The starting design is a 63-residue minibinder that lays two helices against a bacterial DUF4019 domain-containing protein. All structures and outcomes described here are computed predictions, untested by experiment.

Target sequence: MKTILTFVAAAFLYSATPSFGADQQTEIIKQAQTAAVAWMALTDAGKYGESWERAGTFFKTGISKNTWETGIRSLRAPLGGVKTRELKSTEYATTLPGAPDGEYVVIRYETQFENKKSAVETITPMREKDGSWKVSGYFIR

Starting design: MSERERRKAENRRLYNKAYKRLEEVTKMLIEGGGRMGKEDVMELVDEISELFEKFFVYAMRSR

Predicted structure:
């Protein structure tokens, strides 16, 4: 069962590697990463309702506040607190499979939790209509 | 029904199925997590992680 799930996760990790100009992407990635870090601070602190409230439009459409709070608590509580979190990769994209066209940054962190020494957090900020960056997806492998 | 509407309906069905499974797994962790071995707990955590990924995929494809 774990082996099958691992293979599916790996397939999704390869879907977006467009080539971009470095200086434009550096500023875009910095803005998106700032939003991602601020958002993850909420989940790290157990402020799951607030993390839903501050998520982006597509996040809120995809999952109700109640379902999010229940599920993220069930995911994060067994893992324990974050020990280390290191940036692994960032990828700017204007298209993602099955998603509307827009501006996305797919950000991956290598994260050690108290009870899971090797995890990859994937967090995807999306640019909102007002130009701000807000989280549109989050998952842990 | 159009292809787009059929795809949206199928993704909503998959979303609802994943939501129900999420509730089941969450209940197992709450009720039995303290008595489970580390390996068994981590298997359920892995399933929750997969379900969260599916939610966002199905939500995007249902628009």
């Amino acid at each position: 069962m774990k082996t099958i799930l691992t293979f599916v996760a790996a397939a999704f990790l390869y879907s977006a590697t467009p080539s971009f100009g470095a200086d434009q992407q550096t500023e875009i990635i910095k803005q998106a990463q700032t939003a991602a870090v601020a958002w993850m601070a909420l989940t790290d602190a157990g402020k799951y309702g607030e993390s839903w409230e501050r998520a982006g439009t597509f996040f809120k459409t995809g999952i109700s506040k109640n379902t999010w709070e229940t599920g993220i608590r069930s995911l994060r509580a067994p893992l324990g607190g974050v020990k280390t979190r290191e940036l692994k990769s960032t990828e700017y994209a204007t298209t993602l499979p099955g998603a509307p066209d827009g501006e996305y940054v797919v950000i991956r962190y290598e994260t050690q939790f108290e009870n899971k020494k090797s995890a990859v957090e994937t967090i995807t900020p999306m640019r909102e209509k007002d130009g701000s960056w807000k989280v549109s997806g989050y998952f842990i492998r | 029904m159009s292809e787009r509407e059929r795809r949206k309906a199928e993704n909503r069905r998959l979303y609802n199925k994943a939501y129900k499974r999420l509730e089941e797994v969450t209940k197992m962790l709450i009720e039995g997590g303290g008595r489970m071995g580390k390996e068994d707990v981590m298997e359920l955590v892995d399933e929750i992680s997969e379900l969260f990924e599916k939610f966002f995929v199905y939500a995007m494809r249902s628009r």

The binder's first helix runs along the target from Gly62 to Ser74. Its second helix supplies most of the interface, setting Phe52 against target Trp68, Gly71, Ile72 and Leu75, and Phe56 against target Phe59 and Gly137. Binder Asp46 and Glu53 form salt bridges with target Lys116 and Arg141, respectively. Each candidate carries one or two swaps in the best binder so far, called the reference.

## Candidate 1: Phe56→His

Phe56 rests against target Phe59 and Gly137. Computationally, the binder carrying histidine here binds less favorably than the reference, which stays in place. No reliable pose emerges, but the smaller, more polar ring probably suits this nonpolar patch less well.

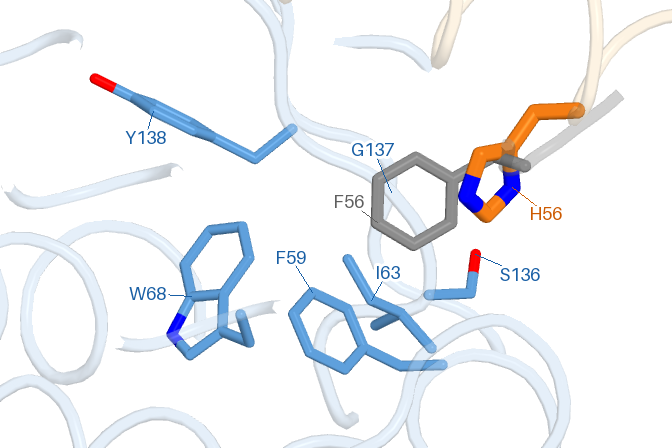
Phe56→His overlaid on the reference pose, with the old side chain gray, the new one orange and target residues, including Phe59, Trp68 and Gly137, blue. Dashes in these pictures mark polar contacts in a single prediction; only those that persist from model to model count as bonds in the text.

## Candidate 2: Val45→Ile and Met60→Arg

In the second helix, Val45 touches target Pro78 and Leu79, and Met60 touches target Ala99. If both swaps are made, binding is predicted to be poorer, so neither is kept. The candidate cannot be placed with confidence. A charge at a nonpolar contact is a plausible cause, although the added bulk at 45 may also matter.

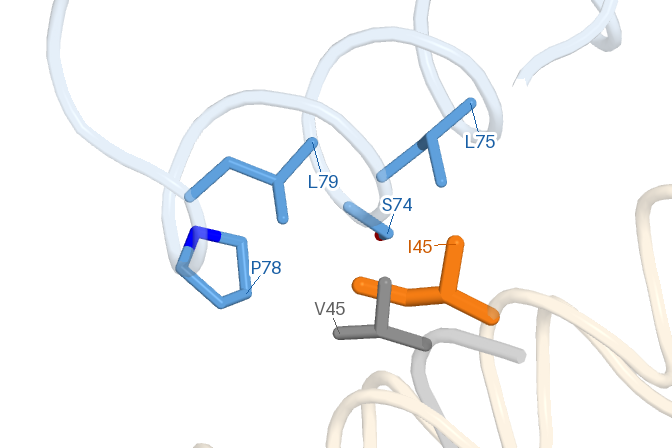
Val45→Ile overlaid on the reference pose, near target Pro78 and Leu79.

## Candidate 3: Ile48→Leu

Ile48, in the second helix, lies against target Ser74 and Leu75. Carrying leucine instead, the binder is expected to attach far more firmly, and it becomes the reference.

Leu48 keeps the same partners, but the first helix gains contacts: Glu23 hydrogen-bonds to target Thr67, Thr26 meets target Gly71, and Ile30 meets target Thr70. The second helix loses links to target Leu79, Gly98 and Lys116. Leucine favors helices and branches farther from the backbone, which may let the whole binder settle differently.

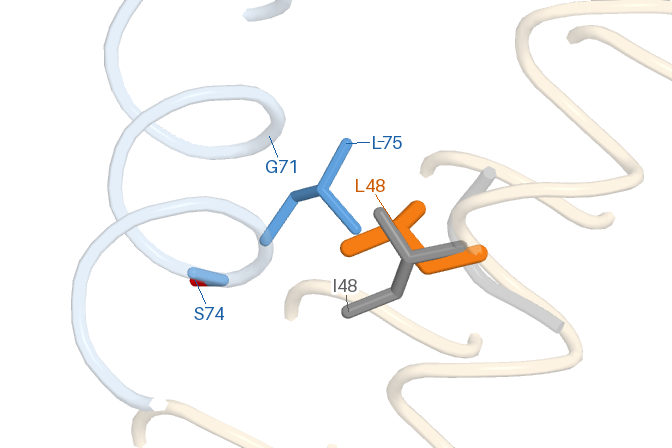
Ile48→Leu beside target Gly71, Ser74 and Leu75.

## Candidate 4: Ala59→Phe

Ala59, late in the second helix, makes no lasting contact with the target. The swap merits attention because it improves predicted binding, and it is carried forward. The new ring covers target Phe58, Thr61 and Gly62. Burying this surface probably outweighs the loss of a hydrogen bond from binder Arg63 to target Thr61.

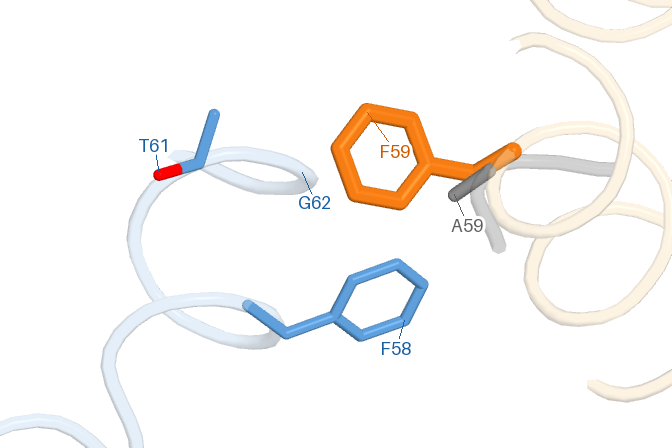
Ala59→Phe beside target Phe58, Thr61 and Gly62.

## Candidate 5: Met42→Ile and Glu53→Met

In the second helix, Met42 grazes target Pro78, while Glu53 lies on target Phe139 and pairs with Arg141. Together the swaps make the modelled binding worse, and both are dropped. Ile42 has no stable partner, and Met53 retains only target Phe139. The missing salt bridge is the likeliest cost, though neither swap is tested alone.

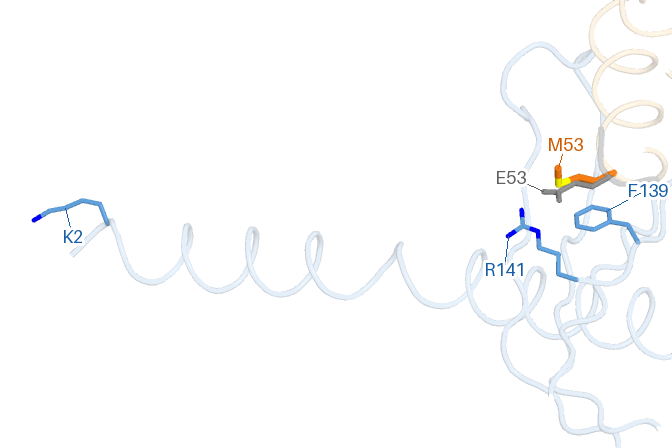
Glu53→Met beside target Phe139 and Arg141.

## Candidate 6: Leu29→Arg and Met60→Tyr

Leu29, in the first helix, touches target Ser74, and Met60 now sits among target Phe58, Leu96, Ala99 and Tyr104. Benchmarked against the reference, this candidate ranks far lower for predicted binding and is set aside. It has no dependable pose, so contacts cannot show whether the new charge, the hydroxyl-bearing ring or both are responsible.

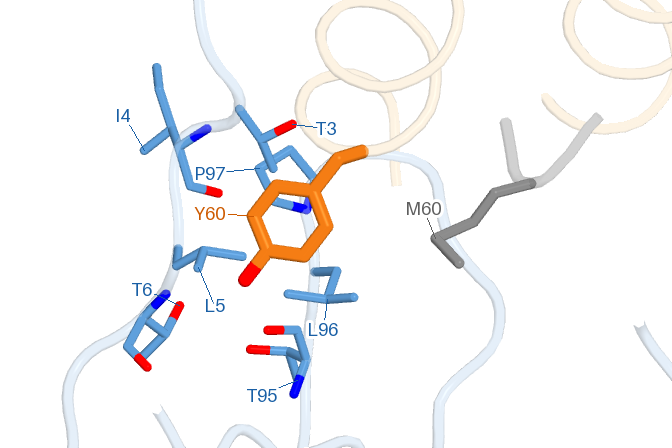
Met60→Tyr overlaid on the reference pose, with target Thr3 to Thr6 and Thr95 to Pro97.

## Candidate 7: Met60→Phe

Met60 is replaced alone, in the same largely hydrophobic site. In the computation, this binder performs comparably to the reference, and methionine stays. Phe60 keeps target Phe58, Ala99 and Tyr104, trades Leu96 for Ser136, and adds a backbone hydrogen bond with Ala99. The site apparently accepts an aromatic ring without rewarding it.

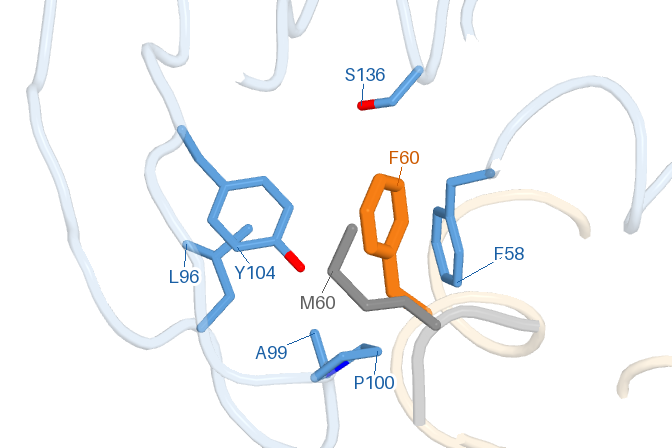
Met60→Phe among target Phe58, Leu96, Ala99, Tyr104 and Ser136.

## Candidate 8: Phe59→Tyr

Binder Phe59 covers target Phe58, Thr61 and Gly62. If it becomes tyrosine, binding is expected to be comparable, leaving the reference unchanged. Tyr59 hydrogen-bonds to the backbone of target Phe58 and Gly62 but no longer rests on Thr61. The new bonds may only repay the cost of taking the hydroxyl out of water.

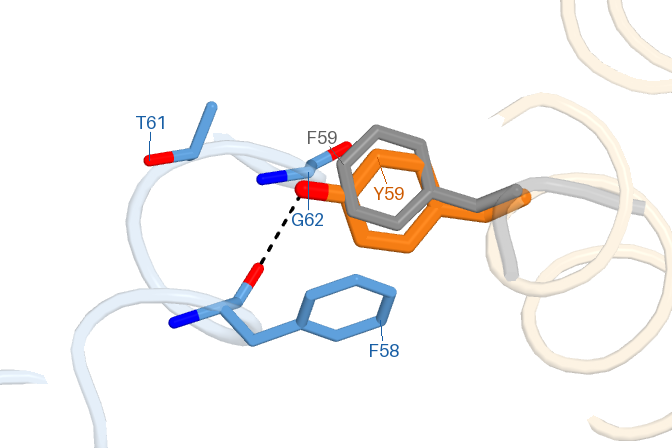
Phe59→Tyr beside target Phe58, Thr61 and Gly62.

## Candidate 9: Ser49→Val

Ser49, midway along the second helix, hydrogen-bonds to the backbone of target Ile140. With valine there, the binder is predicted to attach far less firmly, and the swap is rejected. Val49 loses that bond and leans on target Leu75. Its branched side chain may be too bulky where the helix passes the target's strand.

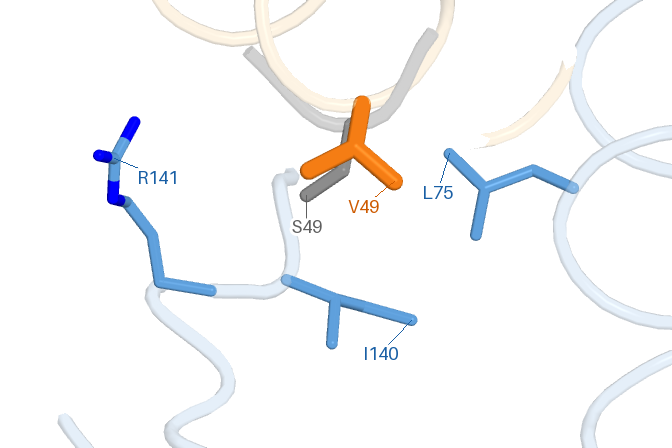
Ser49→Val beside target Leu75, Ile140 and Arg141.

## Candidate 10: Ser49→Thr and Phe52→Leu

Ser49 bonds to target Ile140, and Phe52, one turn along, nestles among target Trp68, Gly71, Ile72 and Leu75. The pair is notable because it greatly impairs predicted binding, and it is not retained. Thr49 touches target Ile140 and Arg141 without the hydrogen bond, while Leu52 only brushes Trp68 and Leu75. Crowding at 49 and an underfilled site at 52 could both contribute.

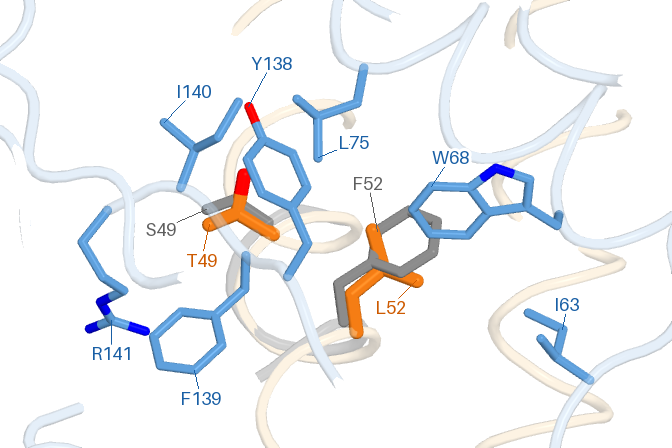
Ser49→Thr and Phe52→Leu with target Trp68, Leu75, Ile140 and Arg141.

## Candidate 11: Ile30→Ser

Ile30, in the first helix, rests on target Thr70. Serine makes the binder bind worse in the prediction, so isoleucine remains. Ser30 loses that contact and only skims target Ser74, which suggests that this position needs a larger nonpolar side chain to reach the target's helix.

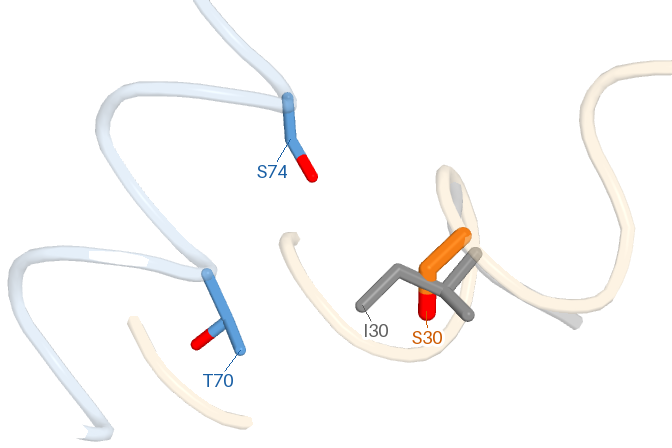
Ile30→Ser beside target Thr70 and Ser74.

## Candidate 12: Phe55→Met and Phe59→Met

Binder Phe55 contacts target Gly62 and Ile63, one turn from where binder Phe59 covers target Phe58, Thr61 and Gly62. Set against the reference, the double swap ranks about equally for predicted binding and is not adopted. Met55 keeps target Ile63, and Met59 keeps the partners of the ring it replaces. Hydrophobic coverage seems to matter more here than aromaticity.

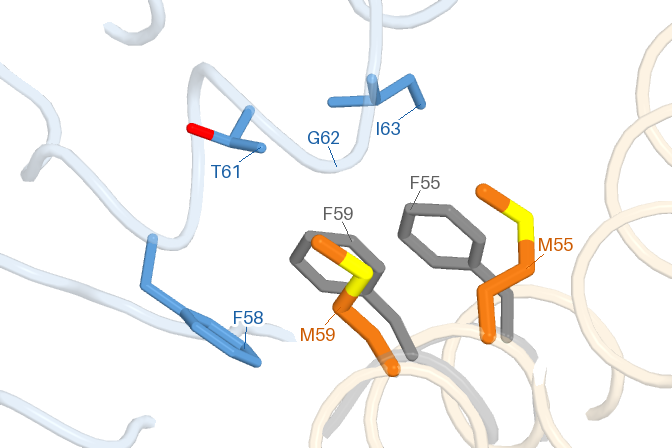
Phe55→Met and Phe59→Met beside target Phe58, Thr61, Gly62 and Ile63.

## Candidate 13: Ser49→Gly and Arg63→Gln

Ser49 bonds to the backbone of target Ile140, and the binder's terminal Arg63 touches target Phe58 and Pro100. Computationally, the binder carrying both swaps binds more favorably than the reference and replaces it.

Gly49 lightly touches target Leu75 and Phe139 to Arg141, while Gln63 keeps the arginine's partners. Binder Val45 regains target Leu79, Asp46 recovers its salt bridge with target Lys116, and Glu50 reaches target Arg141, although Met60 loses target Ala99. Glycine may allow a closer approach that outweighs the lost hydrogen bond, but its effect cannot be separated from that of Gln63.

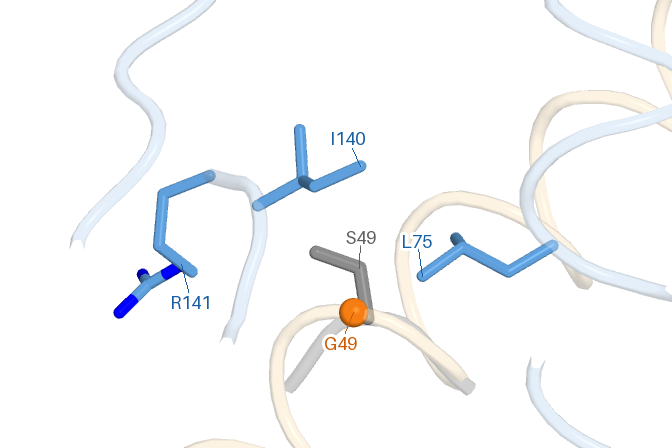
Ser49→Gly beside target Leu75, Ile140 and Arg141.

## Candidate 14: Tyr19→Leu

Tyr19, in the first helix, lies on target Ile63 and Thr67 and hydrogen-bonds to Thr67 and the Ser64 backbone. If leucine takes its place, predicted binding is comparable, and the reference stands. Leu19 makes only glancing contact with target Thr67. The contacts do not explain why so much can be lost at so little cost.

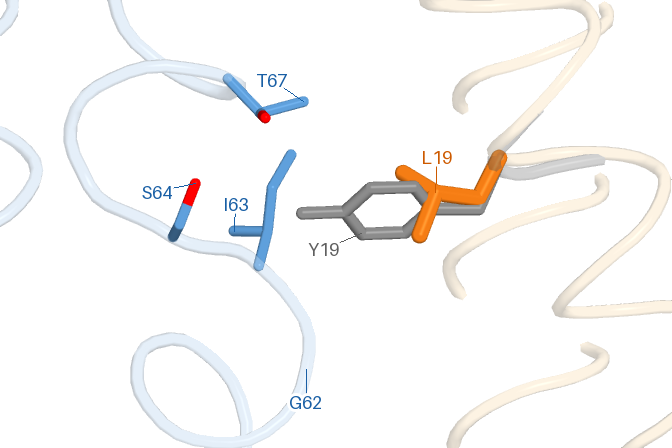
Tyr19→Leu beside target Ile63, Ser64 and Thr67.

## Candidate 15: Phe59→Tyr

This swap recurs in the newer reference, where binder Phe59 still covers target Phe58, Thr61 and Gly62. Carrying tyrosine, the binder is expected to attach about as firmly, so phenylalanine stays. Tyr59 preserves the packing and this time hydrogen-bonds to target Thr61. Again, the hydroxyl appears to add little.

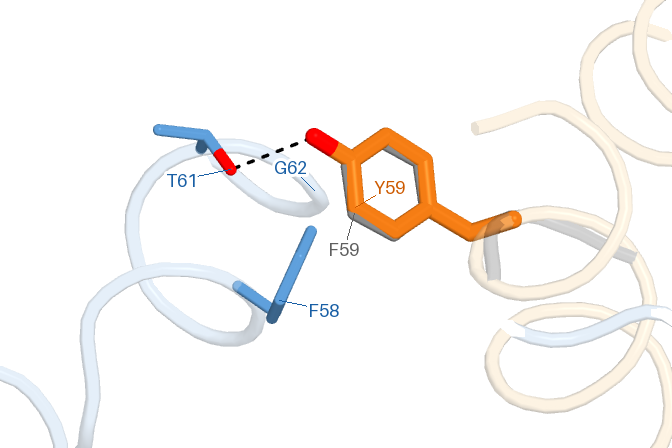
Phe59→Tyr with target Phe58, Thr61 and Gly62.

## Candidate 16: Phe52→Arg and Phe55→Asp

Phe52 sits among target Trp68, Gly71, Ile72 and Leu75, and Phe55 lies on target Gly62 and Ile63. Compared with the reference, this candidate ranks far lower for predicted binding and is discarded. No trustworthy pose results. Placing charges against this nonpolar surface is probably costly, though the share of each swap is unknown.

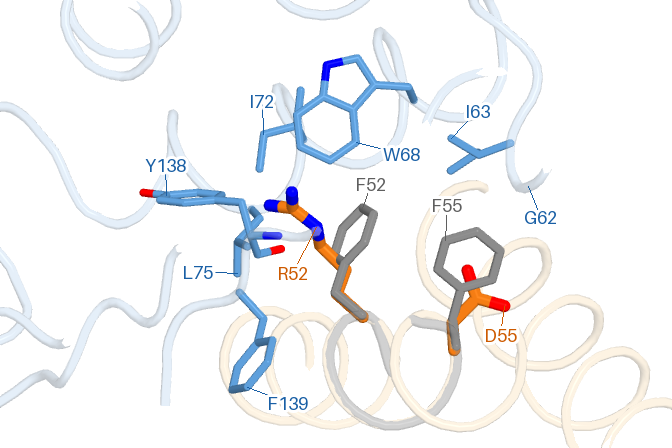
Phe52→Arg and Phe55→Asp overlaid on the reference pose, near target Ile63, Trp68, Ile72 and Leu75.

## The final design

The best design overall is candidate 13, which carries Ile48→Leu, Ser49→Gly, Ala59→Phe and Arg63→Gln. It ranks far above the start for predicted binding, and its interface is modelled with confidence.

Final design: MSERERRKAENRRLYNKAYKRLEEVTKMLIEGGGRMGKEDVMELVDELGELFEKFFVYFMRSQ

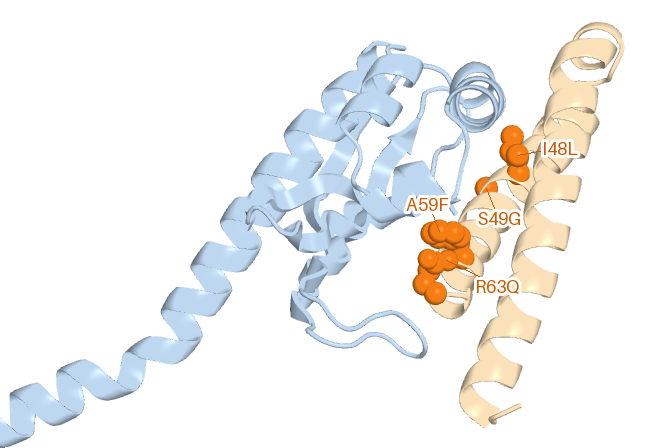
The final complex, with the target pale blue, the binder pale orange and the side chains that differ from the start as orange spheres.

## What the target wants from a binder

The predictions favor a continuous hydrophobic face on the binder's second helix. Leucine is much preferred to isoleucine at 48, and phenylalanines at 52 and 56 cover the patch around target Trp68. Position 59 benefits from a large side chain over target Phe58 and Gly62, with tyrosine matching phenylalanine and methionines tolerated at 55 and 59 together. Position 60 accepts methionine or phenylalanine.

Position 49 appears to need a very small residue, either serine or the glycine that accompanies Gln63. On the first helix, isoleucine is favored over serine at 30, while 19 takes tyrosine or leucine. Acidic residues at 46 and 53 complement target Lys116 and Arg141, though their separate value is untested.

The predictions argue against valine at 49 and histidine at 56. Paired swaps also cast suspicion on threonine at 49, leucine at 52, methionine at 53, tyrosine at 60, and charges at 29, 52, 55 or 60. Extra hydrogen bonds at 59 or 60 bring no clear predicted gain, so close nonpolar fit appears to be the better guide on this surface.